# Mutating a minibinder against the chaperone NapD

NapD is a small bacterial chaperone that helps periplasmic nitrate reductase mature. The target here is NapD from Niveibacterium, and the binder is a helical miniprotein of 83 residues.

Target sequence: MRIVGLVLRAKPMHLDAVCASLAALPGVELHVRDDSEGKLVVTVEDLPGHGTTETLTQVQLVPHLVCTTLAYEYADDATSDNPPDLSRASATPA

Starting binder: MRLSRRFRRFLRFLIRSFPRALEKAKNSSSSPRVQARAAAVERALARMRRYLEEEEEGGRRPISPSEIFEFLDDFIEFRESVL

Predicted structure:
């Protein structure tokens, strides 16, 4: 199982619409919302039929997002002793 | 604010797994910037671990959204600083 933590940014006026769009995506969960700075923290996890790569693409297509920043990615499999990947995130559109 | 069970699980995975990566990065780079970033992340991990432990013990210490973002920003900045 793979879990990805994302920081999302949008104008505060659009956060309700962004959150509604995110709630429609399987495997995406909103954890933190900061209306004053227009920031969100979400996690994207693998689900049967909804891989994290496909879901990340759907997140990036949510209307009104200013940017998407990958905070952390973890693969929770049988070899969970592996350290996290410190390479640059590919989910940042900037 | 209260953290969801799934987000706490994500944070625990990060807290358990990242110290090993920090040690490898510190041992492979003599850059003062990498050393300073690693130290900042170590302090952030310790703060978040303490918060999660206190919450599990029934603590009533909410965490603000800005504290969560500061925590995550430390990781993002560290990842950007390593080669």
């Amino acid at each position: 199982m793979r879990i990805v933590g994302l920081v999302l940014r949008a104008k505060p006026m659009h956060l309700d619409a962004v959150c509604a769009s995110l709630a429609a995506l399987p495997g995406v969960e909103l954890h933190v919302r900061d209306d004053s700075e227009g920031k969100l923290v979400v996690t994207v996890e693998d689900l049967p039929g909804h891989g994290t790569t496909e879901t990340l693409t759907q997140v990036q297509l949510v209307p009104h997002l200013v940017c998407t920043t990958l905070a952390y990615e973890y693969a929770d499999d049988a070899t969970s002793d592996n350290p996290p990947d410190l390479s640059r995130a590919s989910a940042t559109p900037a | 604010m209260r953290l969801s069970r799934r987000f706490r699980r994500f944070l625990r995975f990060l807290i358990r797994s990242f110290p090993r990566a920090l040690e490898k990065a510190k041992n492979s780079s003599s850059s003062p910037r990498v050393q300073a970033r690693a130290a900042a992340v170590e302090r952030a991990l310790a703060r978040m671990r303490r918060y999660l432990e206190e919450e599990e013990e029934g603590g009533r210490r909410p965490i603000s959204p800005s504290e969560i973002f500061e925590f995550l920003d430390d990781f993002i900045e560290f990842r950007e600083s390593v080669l």

The site is a face of NapD's beta sheet, with nonpolar residues such as Ile3, Val7 and Val41, the rings of Tyr72 and Tyr74, and acidic Glu29 and Glu45. The binder lays its first and third helices against it.

Structures and outcomes alike are computed, so every change in binding is a prediction rather than a measurement. Each variant is built on and compared with the template, the best design so far. Residues belong to the binder unless marked as NapD's or the target's.

## Ser4 to Trp, Leu14 to Ala, Arg20 to Gln

Problem: What follows from changing the opening loop and first helix?

Solution: Affinity is expected to fall. Ser4 had hydrogen-bonded to target His31, Leu14 lay against target Tyr72, and Arg20 grazed target Asp81. The variant has no reliable placement, so the cause stays open.

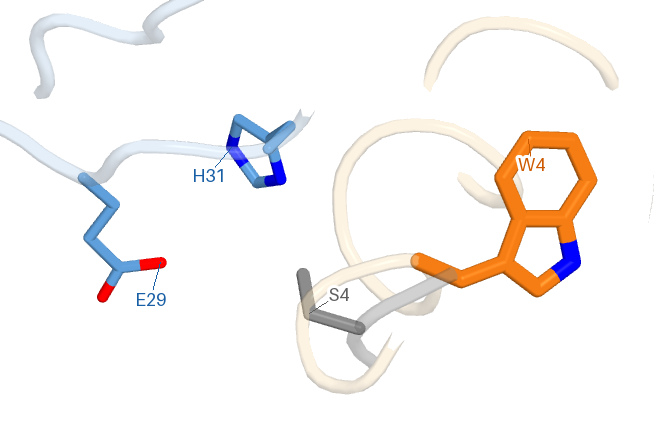
Ser4 to Trp near target Glu29 and His31, with the old side chain gray, the new orange and target residues blue. Each close-up shows one of several predicted models, with close polar atoms joined by dashes; the text goes by what most predictions agree on, which may be fewer bonds.

## Ser17 to Gly, Phe18 to Tyr, Ile68 to Val

Problem: How do three modest helix mutations fare?

Solution: They are expected to enhance affinity, and all enter the template. Gly17 gives up serine's hydrogen bond to target Tyr72. Tyr18 keeps NapD's Tyr72 and Leu86 but leaves its Pro84, while Val68 still meets target Val32. These contacts don't explain the gain.

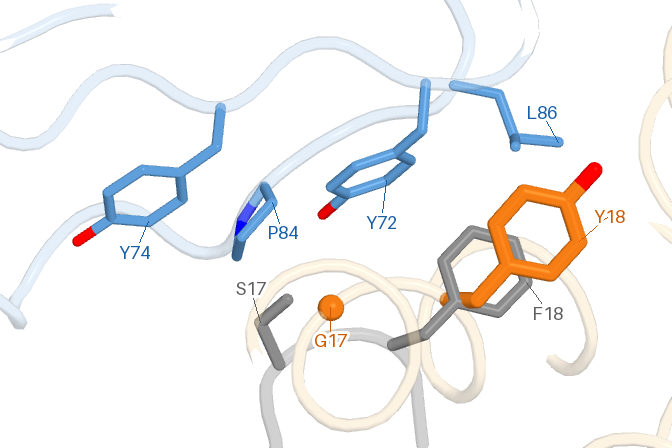
Phe18 to Tyr and Ser17 to Gly near target Tyr72, Pro84 and Leu86.

## Phe13 to Met, Arg79 to Val

Problem: What if a ring and a charge both go?

Solution: Binding is far less likely, by the model, and no dependable pose emerges. Phe13 had covered NapD's Met1, Ile3 and Tyr74, whereas Arg79 only skimmed the target. Either mutation could be responsible.

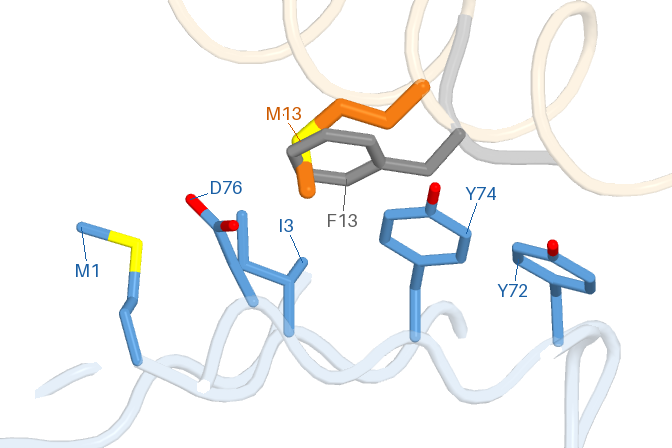
Phe13 to Met near target Met1, Ile3 and Tyr74.

## Leu14 to Ala, Pro65 to Ala, Leu83 to Gln

Problem: What do two alanines and a polar tip do?

Solution: Predicted affinity rises, making this the template. Ala14 still touches target Tyr72, Ala65 loosens from target Val32, and position 83 stays clear. Leu72, Phe75 and Arg79 now rest on target Ala71, suggesting the third helix settles closer.

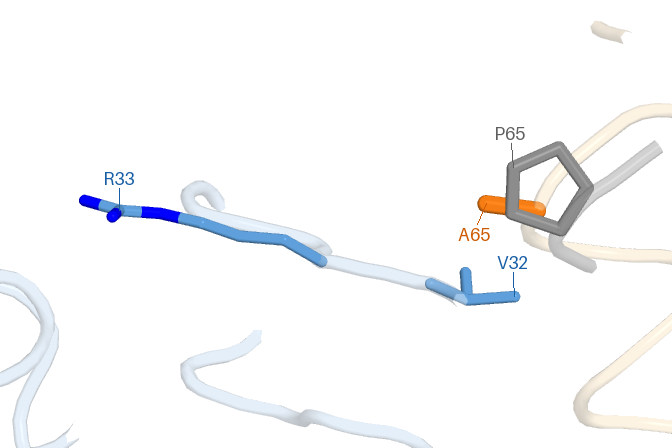
Pro65 to Ala near target Val32 and Arg33.

## Phe7 to Leu, Phe13 to Tyr, Pro62 to Ser

Problem: What if two first-helix rings change along with a loop?

Solution: This is expected to reduce affinity sharply. Leu7 keeps NapD's His31 but misses its Val41 and Thr43, perhaps for want of a broad ring. Tyr13 loses target Met1, and position 62 remains off the interface.

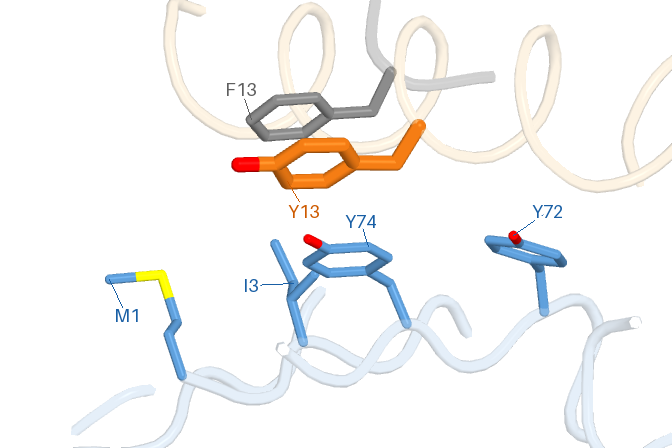
Phe13 to Tyr near target Met1, Ile3 and Tyr74.

## Phe69 to Gly, Phe75 to Ile

Problem: How does the third helix respond to replacing two rings?

Solution: The model finds binding far less likely and cannot place the variant reliably. Phe69 had spanned NapD's Val7, Val32, Asp34, Lys39, Leu40 and Val41, a patch glycine presumably leaves bare. Phe75 had met target Ala71 and Tyr72, so it may matter too.

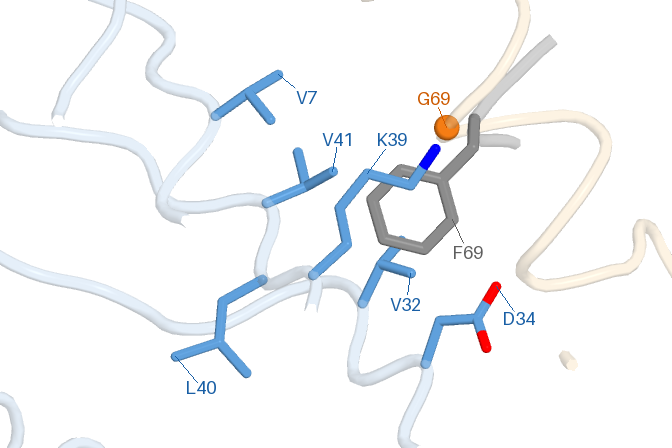
Phe69 to Gly near target Val7, Val32 and Val41.

## Phe13 to Ala, Ala14 to Leu, Tyr18 to Phe

Problem: What if position 13 shrinks while two starting residues return?

Solution: The mutations are expected to reduce affinity. Ala13 keeps NapD's Tyr74 but loses its Met1 and Ile3. Leu14 stays on target Tyr72, which Phe18 leaves for target Leu86. Arg9 also switches its salt bridge from target Glu45 to Asp76, so several causes are plausible.

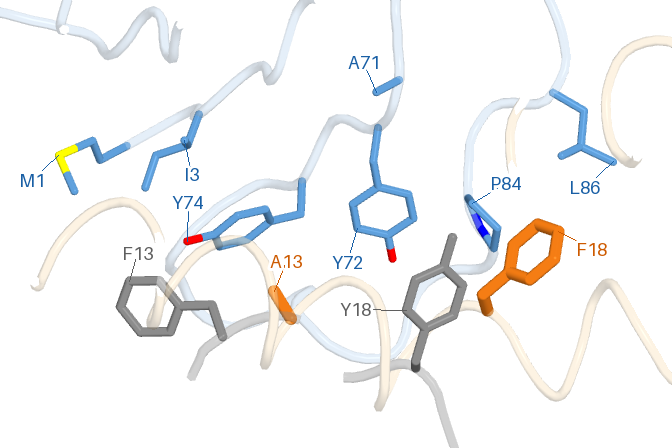
Phe13 to Ala and Tyr18 to Phe near target Ile3, Tyr72, Tyr74 and Leu86.

## Ala14 to Asn, Lys24 to Ile

Problem: What happens when polarity moves along the first helix?

Solution: Modelled binding becomes much less likely, with no trustworthy pose. Lys24 had no lasting contact, while Ala14 sat against target Tyr72. An amide there may be buried without hydrogen-bond partners.

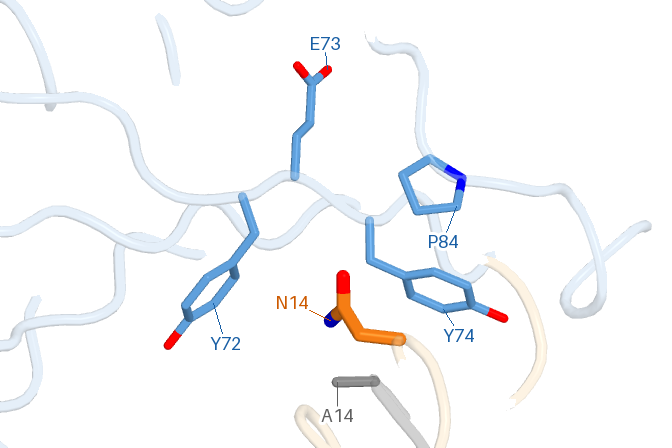
Ala14 to Asn near target Tyr72 and Tyr74.

## Ser4 to Asn, Gly17 to Leu, Ile76 to Asn

Problem: What comes of two asparagines and a leucine?

Solution: A large drop in affinity is predicted, and the placement is uncertain. Ile76 had covered target Val7, Thr69 and Ala71, a largely nonpolar patch that probably suits asparagine poorly. Ser4's bond to target His31 and Gly17's light touch on target Tyr72 are also at stake.

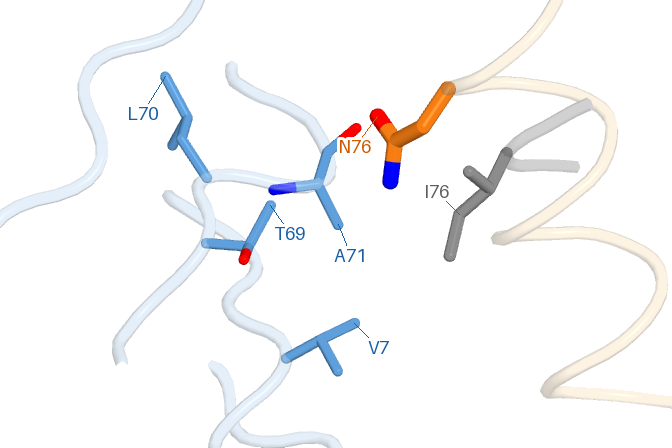
Ile76 to Asn near target Val7, Thr69 and Ala71.

## Phe10 to Met, Phe13 to Leu

Problem: How do nonaromatic side chains do at these neighbouring turns?

Solution: The pair is far less likely to bind, by the model, and its new contacts cannot be trusted. Phe10 had lain over NapD's Ile3, Gly5, Thr43 and Tyr72, with Phe13 alongside. Target Gly5 has no side chain, leaving room that a flat ring may fill better than methionine.

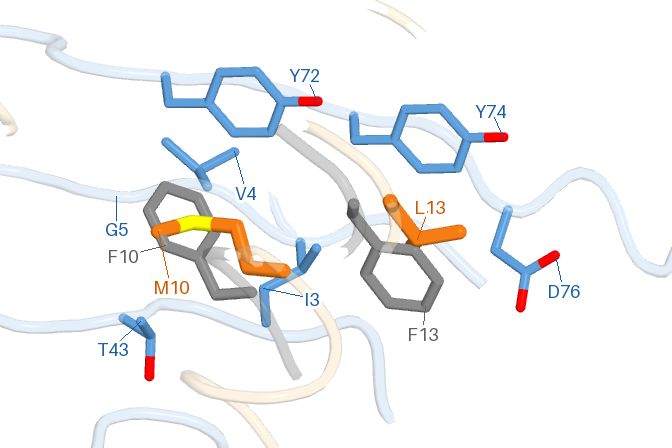
Phe10 to Met and Phe13 to Leu near target Ile3, Gly5 and Tyr74.

## Ile76 to Val, Arg79 to Gly

Problem: What does trimming two third-helix side chains do?

Solution: It is expected to reduce affinity greatly. Val76 retains NapD's Thr69 and Ala71 but falls short of its Val7. Gly79 loses arginine's packing against target Leu70 and Ala71, and may also loosen the helix. Farther away, Arg6's salt bridge to target Glu45 disappears.

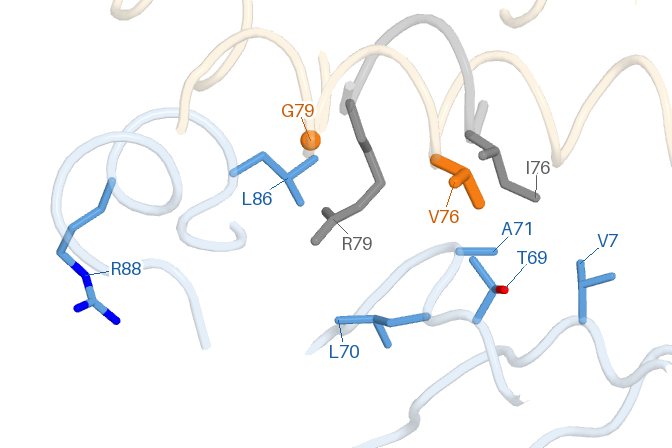
Ile76 to Val and Arg79 to Gly near target Val7, Leu70 and Ala71.

## Arg6 to His, Ala14 to Tyr, Phe69 to Glu

Problem: What if charge and bulk change together?

Solution: Predicted affinity falls steeply, leaving no credible pose. Arg6 had paired with target Glu29 and Glu45, which mostly neutral histidine is unlikely to match. Glu69 would bring charge to the target valines that Phe69 covered, and Tyr14 might crowd target Tyr72.

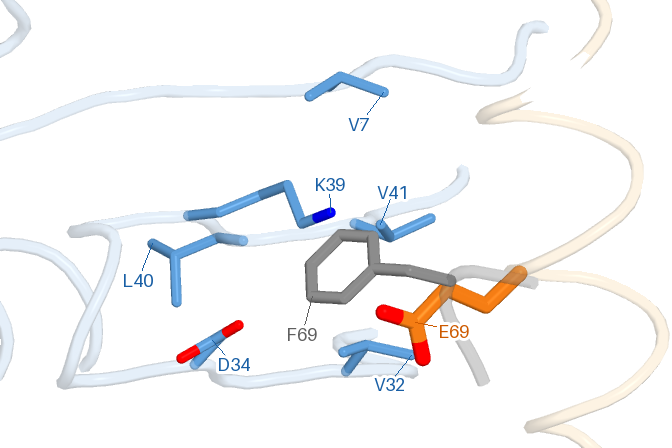
Phe69 to Glu near target Val7, Val32, Asp34 and Val41.

## Phe10 to Trp, Phe13 to Tyr, Glu53 to Asn

Problem: How do larger aromatics fare alongside a second-helix mutation?

Solution: By the model, this variant is much less likely to bind. Trp10 adds target Val4 to phenylalanine's contacts, Tyr13 keeps the old partners, and position 53 has no steady ones. Leu72 and Arg79 lift off target Ala71, hinting that the combined bulk changes how the helices sit.

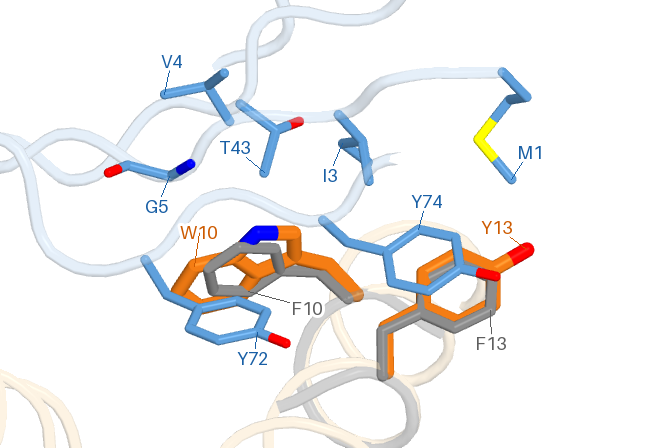
Phe10 to Trp and Phe13 to Tyr near target Ile3, Val4 and Tyr74.

## Phe10 to Tyr, Phe13 to Gly

Problem: What if one ring takes a hydroxyl and its neighbour goes?

Solution: Affinity is expected to drop markedly. Tyr10 adds hydrogen bonds to the backbone of target Gly5 and Tyr72. However, Gly13 abandons target Met1 and Ile3, and Phe75 and Arg79 leave target Ala71. The new bonds apparently cannot compensate.

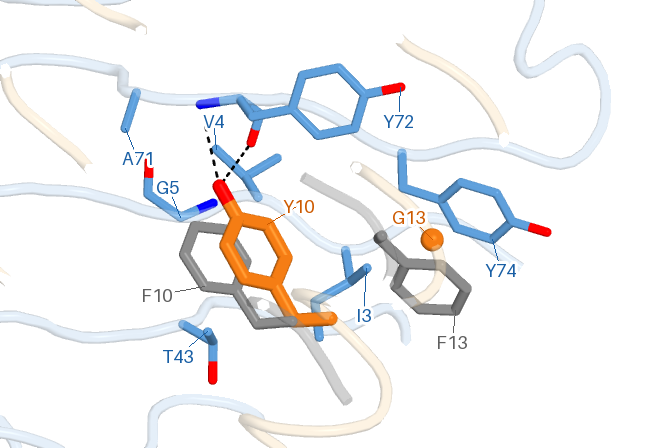
Phe10 to Tyr and Phe13 to Gly near target Gly5, Tyr72 and Tyr74.

## Phe10 to Trp, Phe13 to Leu

Problem: What about pairing tryptophan with leucine?

Solution: This is expected to enhance affinity, and both join the template. Trp10 keeps phenylalanine's packing and hydrogen-bonds to the backbone of target Tyr72, something its ring NH allows. Leu13 touches only target Tyr74.

The earlier Met10 and Leu13 variant differs only at position 10, so the model clearly prefers tryptophan to methionine here. Leucine may leave the large ring more room than Tyr13 did, though that variant also carried Asn53.

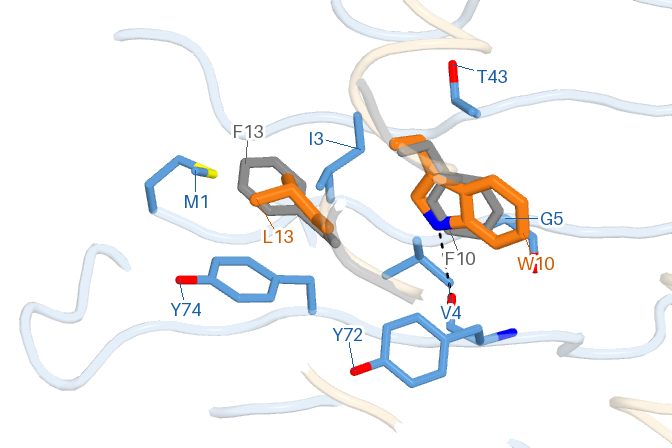
Phe10 to Trp and Phe13 to Leu near target Gly5, Tyr72 and Tyr74.

## Phe7 to Leu, Trp10 to Phe

Problem: What follows when positions 7 and 10 both shrink?

Solution: The model makes binding far less likely. Leu7 keeps NapD's His31 but again loses its Val41. Phe10 covers much the same surface as tryptophan, but its ring cannot donate the hydrogen bond. Both losses may contribute.

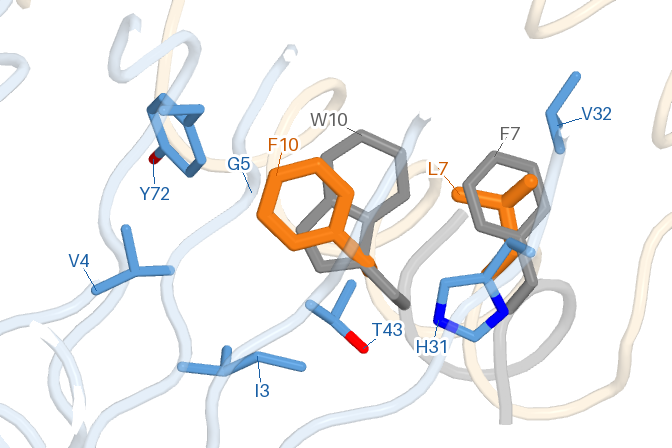
Trp10 to Phe and Phe7 to Leu near target Gly5, His31 and Tyr72.

## Phe7 to Leu, Trp10 to Phe, Leu13 to Tyr

Problem: And if tyrosine at 13 accompanies those mutations?

Solution: Predicted affinity is again far below the template's. Tyr13 reaches target Met1 and Ile3, but Phe7's contact with target Val41 and Trp10's hydrogen bond are gone. Phe75 also parts from target Ala71 and Tyr72.

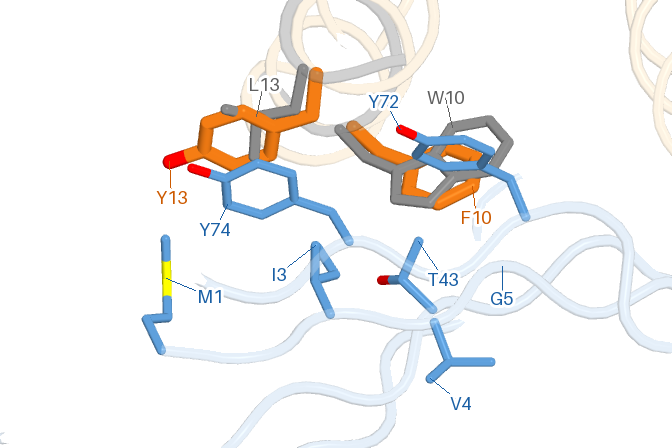
Trp10 to Phe and Leu13 to Tyr near target Met1, Ile3 and Tyr72.

## Phe7 to Met, Ala14 to Val, Tyr18 to Trp

Problem: How do other hydrophobic shapes suit the first helix?

Solution: They are expected to reduce affinity substantially, although all three positions keep their partners. Trp10 loses its hydrogen bond, and Phe75 leaves target Ala71 and Tyr72. Extra bulk at 14 and 18 may disturb the fit around that tyrosine.

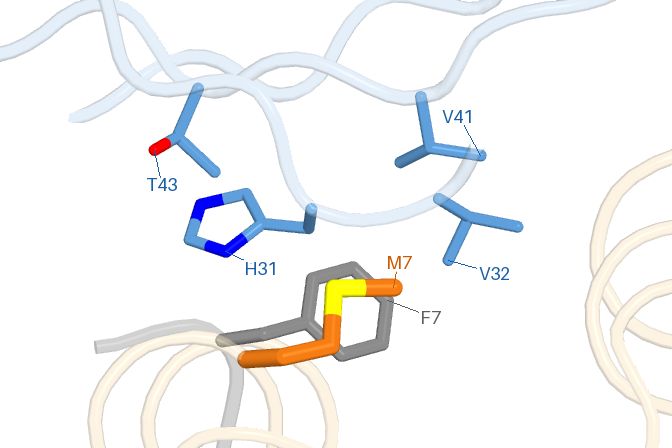
Phe7 to Met near target His31 and Val41.

## Tyr18 to Lys, Phe75 to Asn, Ile76 to Phe

Problem: What if two rings give way and another appears?

Solution: Binding is predicted to be far less likely, and the binder shifts. Lys18 stays against NapD's Tyr72 and hydrogen-bonds to its Ala71 backbone. Asn75 merely grazes target Thr69, and Phe76 holds none of isoleucine's contacts, so lost third-helix packing is a likely cause.

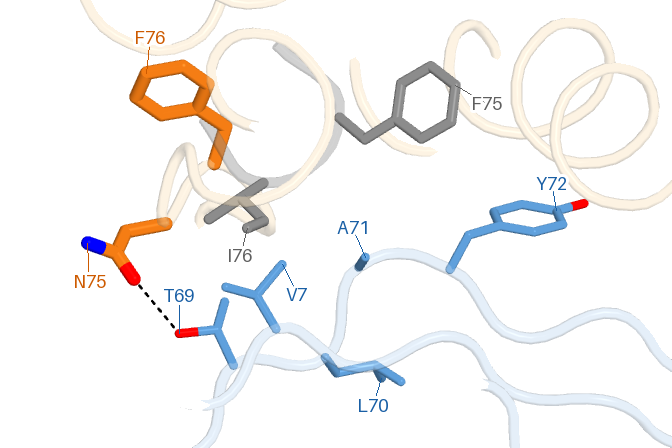
Ile76 to Phe and Phe75 to Asn near target Val7, Thr69 and Ala71.

## What NapD wants from a binder

The best design carries Phe10 to Trp, Phe13 to Leu, Leu14 to Ala, Ser17 to Gly, Phe18 to Tyr, Pro65 to Ala, Ile68 to Val and Leu83 to Gln. By the model, it is far more likely to bind than the start, and its interface is predicted with confidence.

Final binder: MRLSRRFRRWLRLAIRGYPRALEKAKNSSSSPRVQARAAAVERALARMRRYLEEEEEGGRRPISASEVFEFLDDFIEFRESVQ

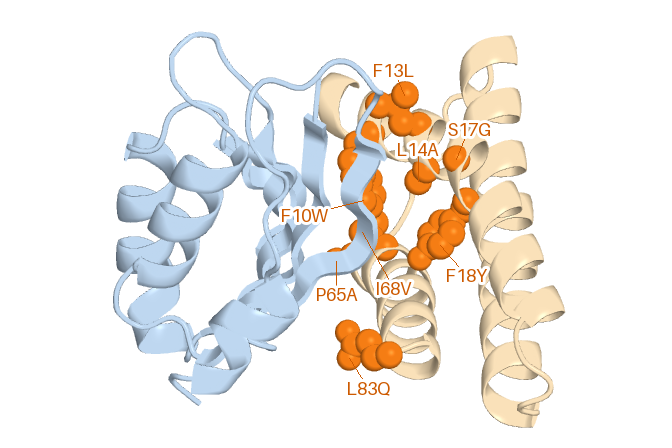
The final complex, with NapD pale blue, the binder pale orange and mutated side chains as orange spheres.

On the first helix, the predictions favor Phe7 over target His31 and Val41, and Trp10 over target Gly5, bonded to the backbone of target Tyr72 and paired with Leu13. Small Ala14 and aromatic Tyr18 accompany them against that tyrosine. Arg6 and Arg9 supply positive charge for NapD's acidic Glu29 and Glu45.

On the third helix, they favor broad nonpolar cover: Phe69 and Leu72 on NapD's valines, Phe75 and Ile76 around its Ala71, and the long Arg79 reaching its Leu70.

They disfavor variants with glycine or charge at 69, polar residues at 14, 75 or 76, or no ring at 7 or 10. Because the mutations came in groups, these preferences are mostly inferences. An added hydrogen bond appears worthwhile only when the surrounding packing largely survives.